Antibody recognition of a mycobacterial transposase

The target was a transposase from Mycobacteriaceae, possibly a single domain of the protein. Its binding site was a face of β-strands with adjoining loops, and the binder was an antibody Fv. Computation, not experiment, underlies every structure and every effect on binding described here.

Target sequence: MTTTDERHEISQLAESGGWLHRDVDRVDVYQRGANRIRVVWQGADTISGATLYQDDIMTTYTRELATLNGWLKR

Starting Fv: VH: EVQLVQSGAEVKKPGSSVKVSCKASGGSLKYYPVSWVRQAPGQGLEWMGGILPVLDVINYAQKFQGRVTITADESTSTAYMELSSLRSEDTAVYYCAREADADTLSAIWGQGTLVTVSS VL: NFMLTQPHSVSESPGKTVTISCTRSSGTIGNHHVYWYQQRPGSAPTTVIYRGNKRPSGVPDRFSGSIDSSSNSASLTISGLKTEDEADYYCQSDDSNTIQEVFGGGTKLTVL

Modelled complex:
């Protein structure tokens, strides 16, 4: 298998940044303090979208994996 | 396989509204972006907006902001598009489309719904 | 916002190869998903290429998609043309900053 597992790589990035992780089906939820991220996956390498919440209020939405990476890095 | 079945054709008067439905059978809309796209007679495809149901995220094309409302009902696997303040230029075939699952499903388009706006 | 520019029409003989271009006016096309749709007269569109170069199940391998960063364009290439390929073809891409989807103006393919 030469295909990158982006879902796993995102989870590793999140862990290294101190994000707590839960998943339900195709949705990963990452929480760090007042910040929450929800990510919806299509298989292992494609996101349908991701949302960033501050104090339970949605502040940003993206369909780009690169933007999600930026959120997890602070 | 997943199919998107849209509501039937409609004839509307200027100034009224239309609500088109798009029901997924054999699958779900929950985890996928669903887009609404229209095509006026003899013209190309025009994106109107979309929804990602599980995240409750809705985006509208700038041209239609204020006139279009897109919703989804998870329990019936149905998306809706409502266009208000209709005018003759809104005569078109309206399509819903769900993004393809990368490895398991073909990209899915509904059969289209003709909306005719005439006085 | 950005535009996607396609040739208005292309034609080619059965058995030959055609390439349809889709040029993005701003931003880098390789940083966004690109889709190609086929539409025969009187029918709903169908997807022939998604995410730049992938084919949905049931689409013949004579359809291929590519990205050319130097010209900021995507291309749909159809080899071994058949008369059934005569259709309108649309590209689509997005603007990740505003979450807007844009279609190209469409290309009418005639198979002579």
């Amino acid at each position: 298998m030469t295909t990158t597992d982006e879902r796993h790589e995102i989870s590793q990035l999140a862990e290294s940044g101190g994000w707590l992780h839960r998943d339900v089906d195709r949705v990963d939820v990452y929480q760090r303090g007042a910040n929450r991220i929800r990510v919806v996956w299509q298989g292992a390498d494609t996101i349908s979208g991701a949302t960033l919440y501050q104090d339970d209020i949605m502040t940003t939405y993206t369909r780009e994996l690169a933007t999600l990476n930026g959120w997890l890095k602070r | 396989e997943v199919q998107l079945v849209q509501s039937g054709a409609e004839v509307k008067k200027p100034g009224s509204s239309v609500k088109v439905s798009c029901k997924a059978s054999g699958g779900s809309l929950k985890y996928y972006p669903v887009s609404w796209v229209r095509q006026a007679p003899g013209q190309g495809l025009e994106w109107m907006g979309g929804i990602l149901p599980v995240l409750d995220v809705i985006n509208y094309a700038q041209k239609f902001q204020g006139r279009v409302t897109i919703t989804a009902d998870e329990s019936t696997s149905t998306a809706y598009m409502e266009l208000s303040s209709l005018r003759s230029e809104d005569t078109a075939v309206y399509y819903c489309a769900r993004e393809a699952d990368a490895d398991t499903l073909s990209a899915i388009w509904g059969q289209g719904t003709l909306v005719t706006v005439s006085s | 916002n950005f535009m996607l520019t396609q040739p208005h029409s292309v034609s080619e003989s059965p058995g030959k190869t055609v390439t349809i271009s889709c040029t993005r006016s701003s931003g880098t096309i390789g940083n966004h998903h690109v889709y190609w749709y086929q539409q025969r007269p009187g029918s709903a569109p169908t997807t022939v290429i998604y995410r730049g170069n992938k084919r949905p199940s049931g689409v013949p391998d004579r359809f291929s998609g590519s990205i050319d960063s130097s010209s900021n364009s995507a291309s749909l290439t159809i080899s071994g043309l058949k008369t059934e390929d005569e259709a309108d073809y649309y590209c689509q891409s997005d603007d990740s900053n505003t979450i807007q989807e844009v279609f190209g103006g469409g290309t009418k393919l005639t198979v002579l």

Numbering runs sequentially along each chain and follows no antibody scheme. Binder residues are marked VH or VL, and unmarked residues belong to the target.

The strands offered nonpolar surface at V27, V40, A50, M58 and Y61, alongside polar Q42, T46 and S48. The loops supplied two charged pairs, D25 with R26 and R63 with E64. In the starting Fv, CDR-H1 met the first pair, CDR-H2 lay on the strands, CDR-H3 reached Q42 and R26, and CDR-L3 faced the second pair. Each step was made from, and compared with, the best design so far, called the baseline.

The first step was VH V54L, at a CDR-H2 valine that rested on V40. The substitution was predicted to impair binding, and the baseline stood. Leucine kept that contact and added a backbone hydrogen bond to R38, while VL H33 reached E64 and VH Y31 lost V27. The longer side chain may have disturbed neighbouring packing, although the contacts gave no clear explanation.

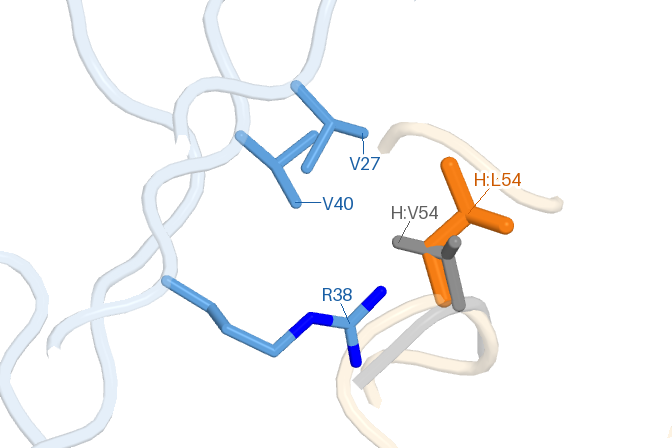
VH V54L beside V27, R38 and V40, with the old side chain gray, the new one orange and target residues blue. These views use one predicted model apiece and draw its polar contacts as dashes; the text counts only contacts that most of the models share.

VH L52Q/L55H replaced two CDR-H2 leucines, the first lying against S48 and Y61, the second against R38, V40, A50 and T51. With these engineered in, the target was predicted to find the Fv a far looser partner. No reliable binding arrangement emerged. Polar groups are costly to bury without hydrogen-bond partners, which could have counted against either substitution.

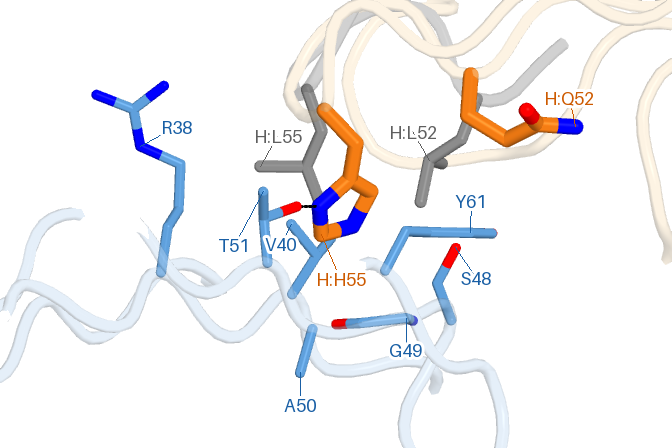
VH L52Q/L55H among target residues including R38, V40, S48 and Y61.

VH Y31L/L55T altered the second of those leucines along with a CDR-H1 tyrosine that hydrogen-bonded to D25 and covered R26, V27 and V40. Set against the baseline, the variant was computed to bind far more weakly. Its position on the target was uncertain. Both side chains had shrunk, perhaps leaving the surface around V40 poorly covered.

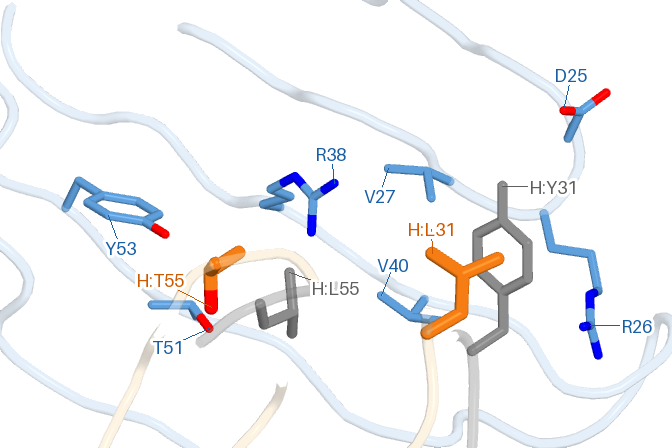
VH Y31L/L55T with target residues including D25, R26, V27 and V40.

VH L55W/E99T changed the leucine over R38 and V40 and a CDR-H3 glutamate that hydrogen-bonded to Q42. Carrying this pair, the modelled complex appeared far less stable than the baseline. No contacts could be assigned with confidence. An oversized indole, a missing carboxylate or both might have been responsible.

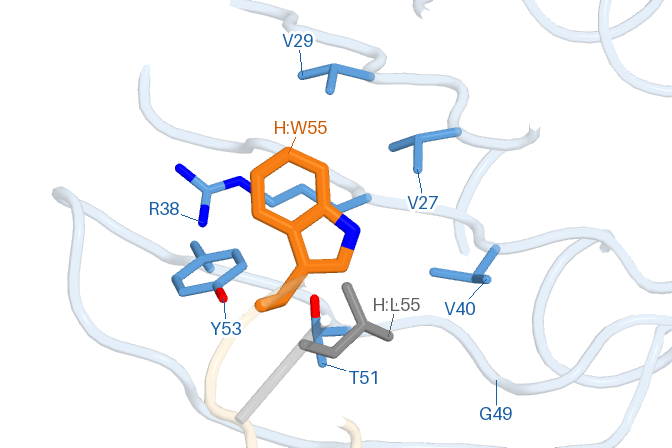
VH L55W near target residues including R38, V40, T51 and Y53.

VH V54E put an acid in place of the valine on V40. This was predicted to impair binding severely, and the Fv could not be placed reliably. As the only substitution, it suggested that charge was poorly tolerated against this nonpolar patch, even with R38 nearby.

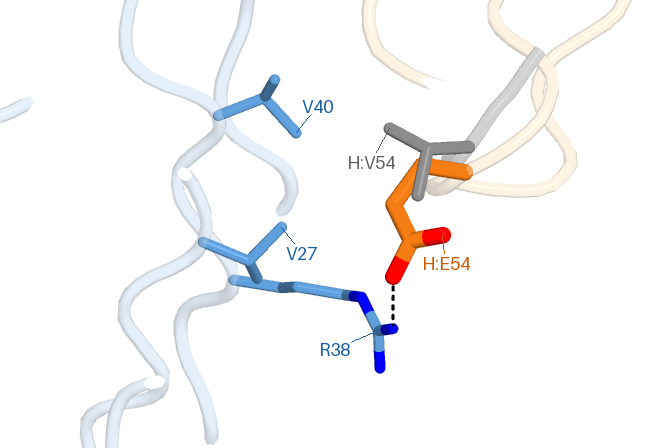
VH V54E beside V27, R38 and V40.

VH L55H/D101E replaced the leucine spanning R38, V40, A50 and T51, and lengthened a CDR-H3 aspartate salt-bridged to R26. Given these substitutions, the Fv was expected to be a much looser partner. Again the geometry was unresolved. Every variant lacking VH L55 had fared badly, which implicated the leucine, though each had carried a second substitution.

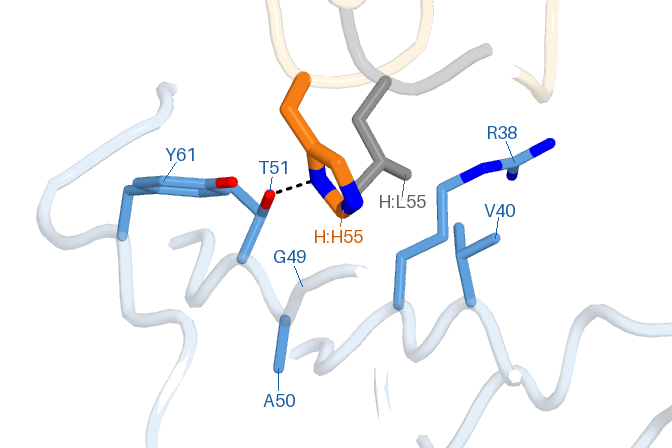
VH L55H among target residues including R38, V40, A50 and T51.

VH A100P changed a CDR-H3 alanine that only grazed Q42. Compared with the baseline, the variant was predicted to bind more tightly, and it became the new baseline. Proline made little contact itself, but VH E99 traded its bond to Q42 for a salt bridge with R63. Backbone hydrogen bonds formed from VH A102 to Q42 and from VH V54 to R38, while some packing on S48 and T46 was lost. Proline restricts the backbone and may have held the loop in a favorable shape.

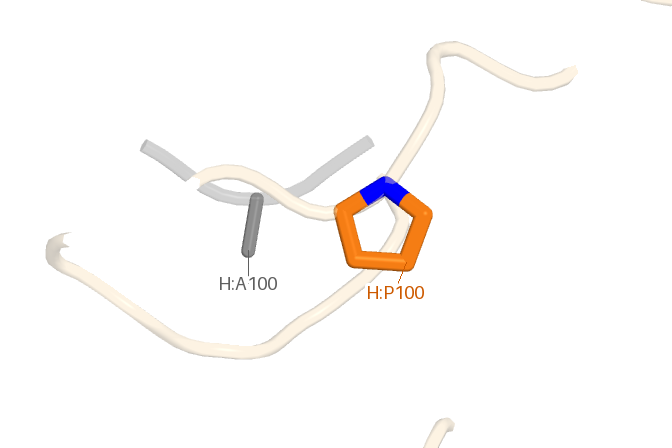
VH A100P, with no target residue close enough to be drawn.

The next step joined VH V54Y to VL S96R. The valine now touched V27, V40 and R38, while the CDR-L3 serine hydrogen-bonded to E64 and to the R63 backbone. With both substitutions, the modelled complex appeared less stable than the baseline. Tyrosine kept the packing but lost the backbone bond to R38, and arginine lost the bond to E64 while gaining a backbone bond to T62. Either loss could have outweighed the gains.

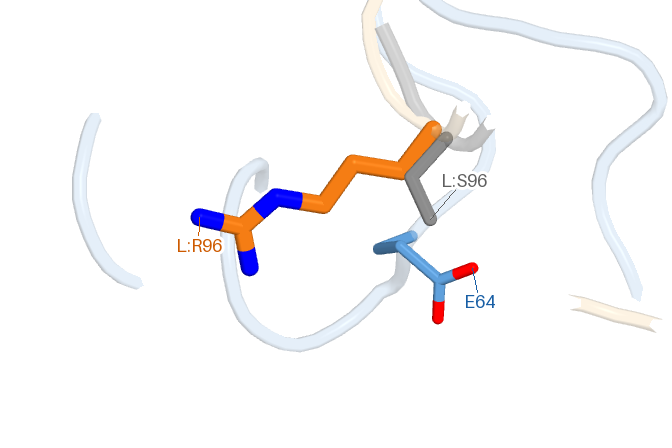
VL S96R beside E64.

VH V54W/E99Y placed aromatic rings at the valine over V27 and V40 and at the glutamate paired with R63. The pair was computed to do great harm to binding. No dependable model of the complex resulted, leaving crowding on the strands and loss of the salt bridge as plausible causes.

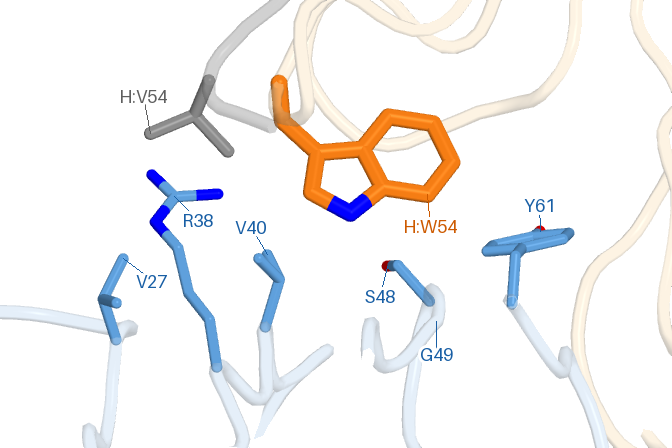
VH V54W near target residues including V27, R38 and V40.

VH Y32D came with VL R51V. The CDR-H1 tyrosine had hydrogen-bonded to R26 and leaned on Q42, whereas the CDR-L2 arginine scarcely reached T46. With these built in, the target was predicted to find the Fv a looser partner. Aspartate formed a salt bridge with R26 but no longer covered Q42, valine made no lasting contact, and VH A102 lost Q42 and T46. The new charge pair apparently could not repay those losses.

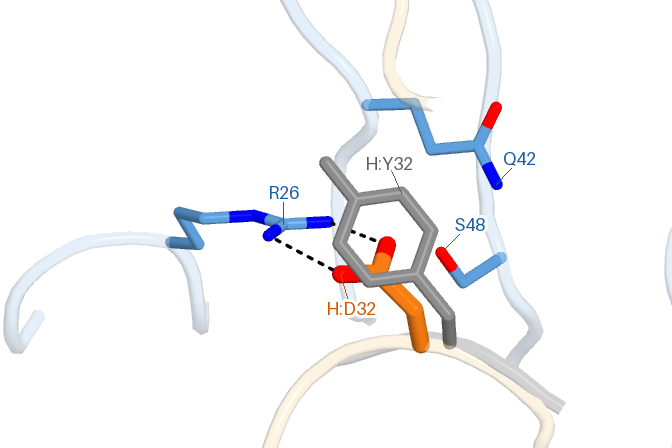
VH Y32D with R26, Q42 and S48.

VH V57I/D101H altered a CDR-H2 valine on M58 and Y61 and an aspartate that by now only brushed Q42. Against the baseline, this variant was computed to bind much more weakly. Isoleucine added contact with T51, and histidine lay against Q42 and bonded to its backbone, but VH A102 again lost Q42 and T46. Histidine may have displaced its neighbour, though an effect of the isoleucine could not be excluded.

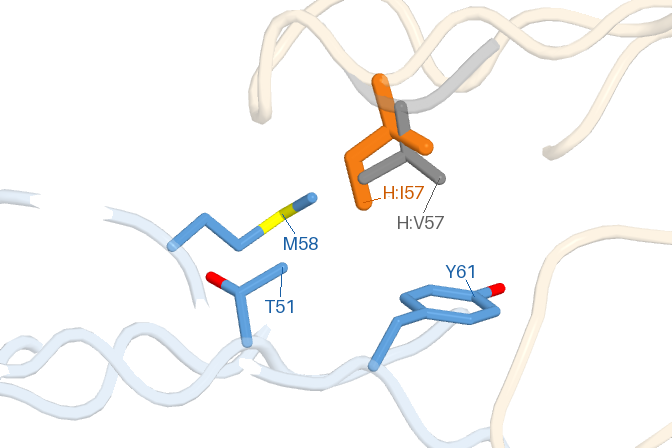
VH V57I with T51, M58 and Y61.

VH E99Y and VL E101Y replaced two glutamates that each formed a salt bridge with R63. Carrying both tyrosines, the complex appeared far less stable in the prediction, and no trustworthy arrangement was found. R63 likely needed at least one acidic partner, or the rings did not fit.

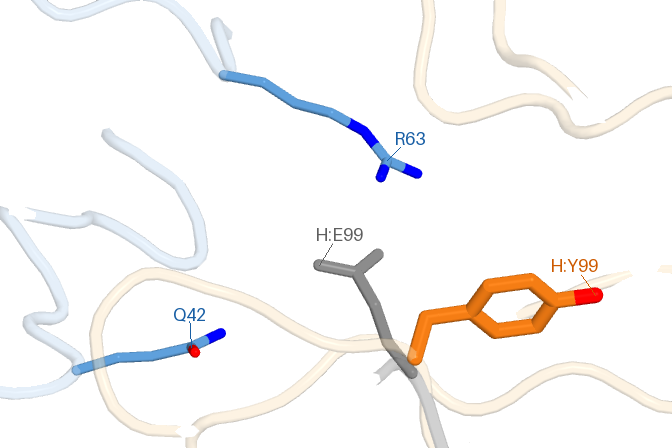
VH E99Y near Q42 and R63, with the variant laid onto the earlier design's pose.

VL D95T changed a CDR-L3 aspartate at the fringe of R63. It was predicted to improve binding, and it joined VH A100P in the baseline. The threonine made a backbone hydrogen bond to R63 and VL N97 gained a hydrogen bond to T62, although VH A102 slipped off T46. The benefit may have come from better seating of the loop, or from less negative charge near E64.

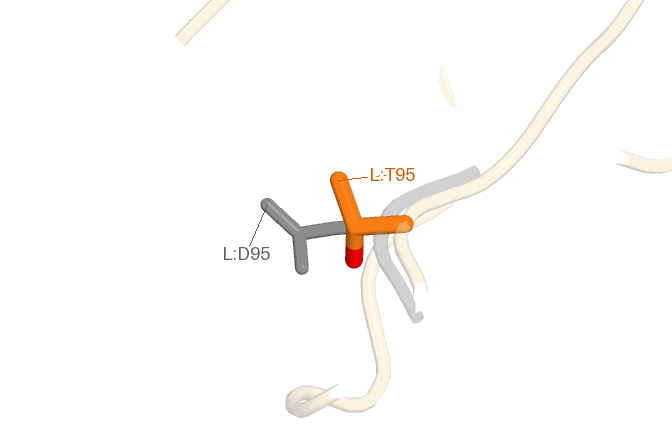
VL D95T, with no target residue near enough to be shown.

VH T104S removed a methyl group from a CDR-H3 residue with no persistent hold on the target. So modified, the Fv was expected to be a looser partner. Serine made no regular contact either, and the interface contacts did not explain the result.

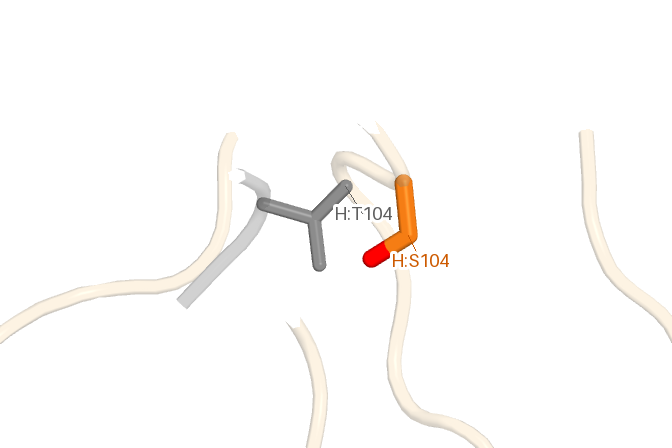
VH T104S, with the old binder laid onto the new pose and no target residue in range.

VH P100V replaced the proline at the edge of Q42. Relative to the baseline, the variant was predicted to bind more weakly. Valine touched Q42 just as lightly, while VH D101 gained a salt bridge with R26 and VL R51 a hydrogen bond to Q42. That proline outranked both alanine and valine suggested that loop shape mattered more here than added polar contacts.

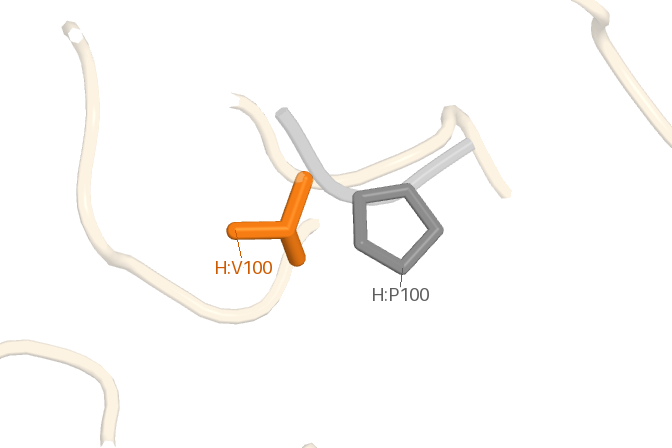
VH P100V, with no target residue close enough to appear.

VH L52S/E99G cut back the leucine on S48 and the glutamate that now engaged both Q42 and R63. Bearing these substitutions, the modelled complex appeared far less stable than the baseline. Its geometry could not be established. Lost packing, lost charge pairing and the flexibility of glycine could each have contributed.

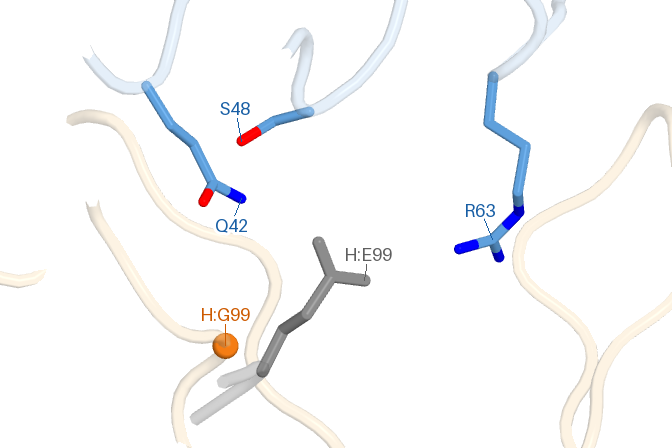
VH E99G near Q42, S48 and R63, with the variant laid onto the earlier design's pose.

VH Y31W/P33I changed two CDR-H1 residues. The tyrosine had hydrogen-bonded to D25 and lain across D25, R26, V27 and V40, while the proline hardly met S48. Together the substitutions were predicted to improve binding, and both entered the baseline. Tryptophan gave up the hydrogen bond to D25 but kept the packing and a backbone bond to S48. Isoleucine reached R63 and VH A102 regained T46, though VL R51 came close to the like charge of R63. Broader nonpolar coverage was a likely reason, but neither substitution could be credited alone.

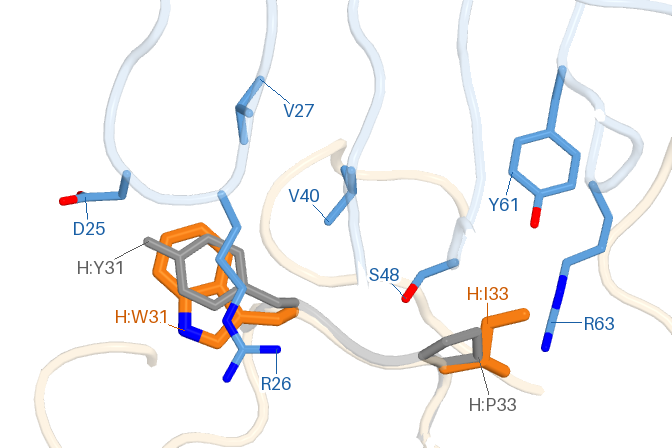
VH Y31W/P33I with target residues including D25, R26, V27, V40 and R63.

VH L52I exchanged the leucine on S48 for its isomer. With this engineered in, the target was predicted to find the Fv a looser partner, and the baseline was retained. Isoleucine touched Y61 as well as S48, but VH L55 lost A50. Branching closer to the backbone may have shifted CDR-H2 on the strands.

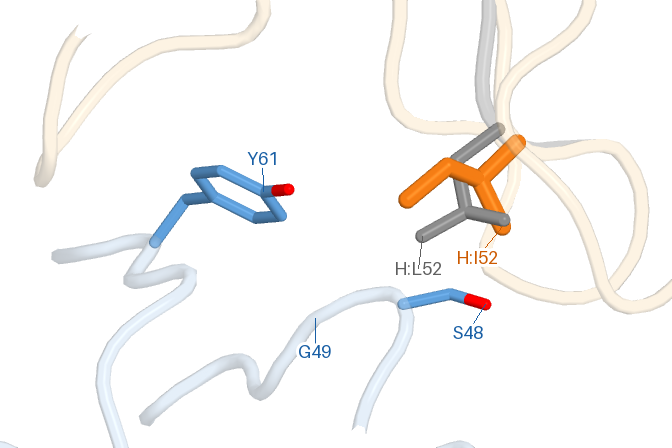
VH L52I beside S48, G49 and Y61.

The best design overall carried VH Y31W/P33I/A100P and VL D95T. It was predicted to bind far better than the starting Fv, and its interface was modelled with confidence.

Final Fv: VH: EVQLVQSGAEVKKPGSSVKVSCKASGGSLKWYIVSWVRQAPGQGLEWMGGILPVLDVINYAQKFQGRVTITADESTSTAYMELSSLRSEDTAVYYCAREPDADTLSAIWGQGTLVTVSS VL: NFMLTQPHSVSESPGKTVTISCTRSSGTIGNHHVYWYQQRPGSAPTTVIYRGNKRPSGVPDRFSGSIDSSSNSASLTISGLKTEDEADYYCQSDTSNTIQEVFGGGTKLTVL

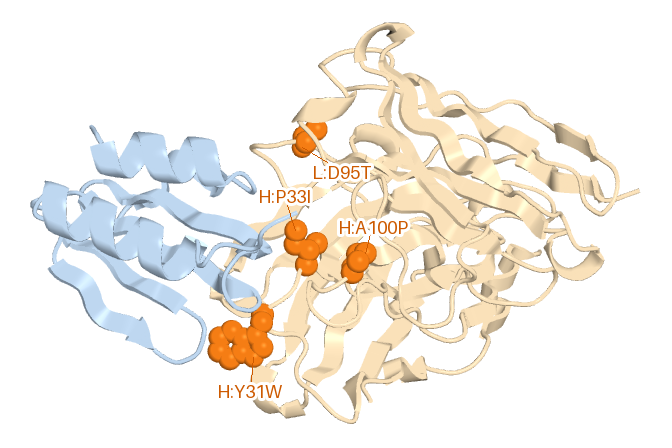
The whole final complex, with the target pale blue, the binder pale orange and side chains that differ from the start as orange spheres.

The predictions favored a binder that covered the strands with modest aliphatic side chains: VH L52 on S48, VH V54 on V40, VH L55 across R38, V40, A50 and T51, and VH V57 on M58 and Y61. Beside these they favored aromatic rings, VH W31 over D25 to V27 and VH Y32 between R26 and Q42, with nonpolar VH I33 against R63. The polar part of the site suited an acid at VH E99, which engaged Q42, S48 and R63. Proline at VH 100 and threonine at VL 95 seemed to position their loops for hydrogen bonding to Q42, T62 and R63.

The predictions disfavored an acid or extra bulk at VH 54, isoleucine at VH 52 and serine at VH 104. Every variant that replaced VH L55 or VH E99 fared far worse, although those substitutions were only tried in pairs. An added contact was no guarantee of tighter predicted binding, particularly when a neighbouring residue lost its own hold on the target.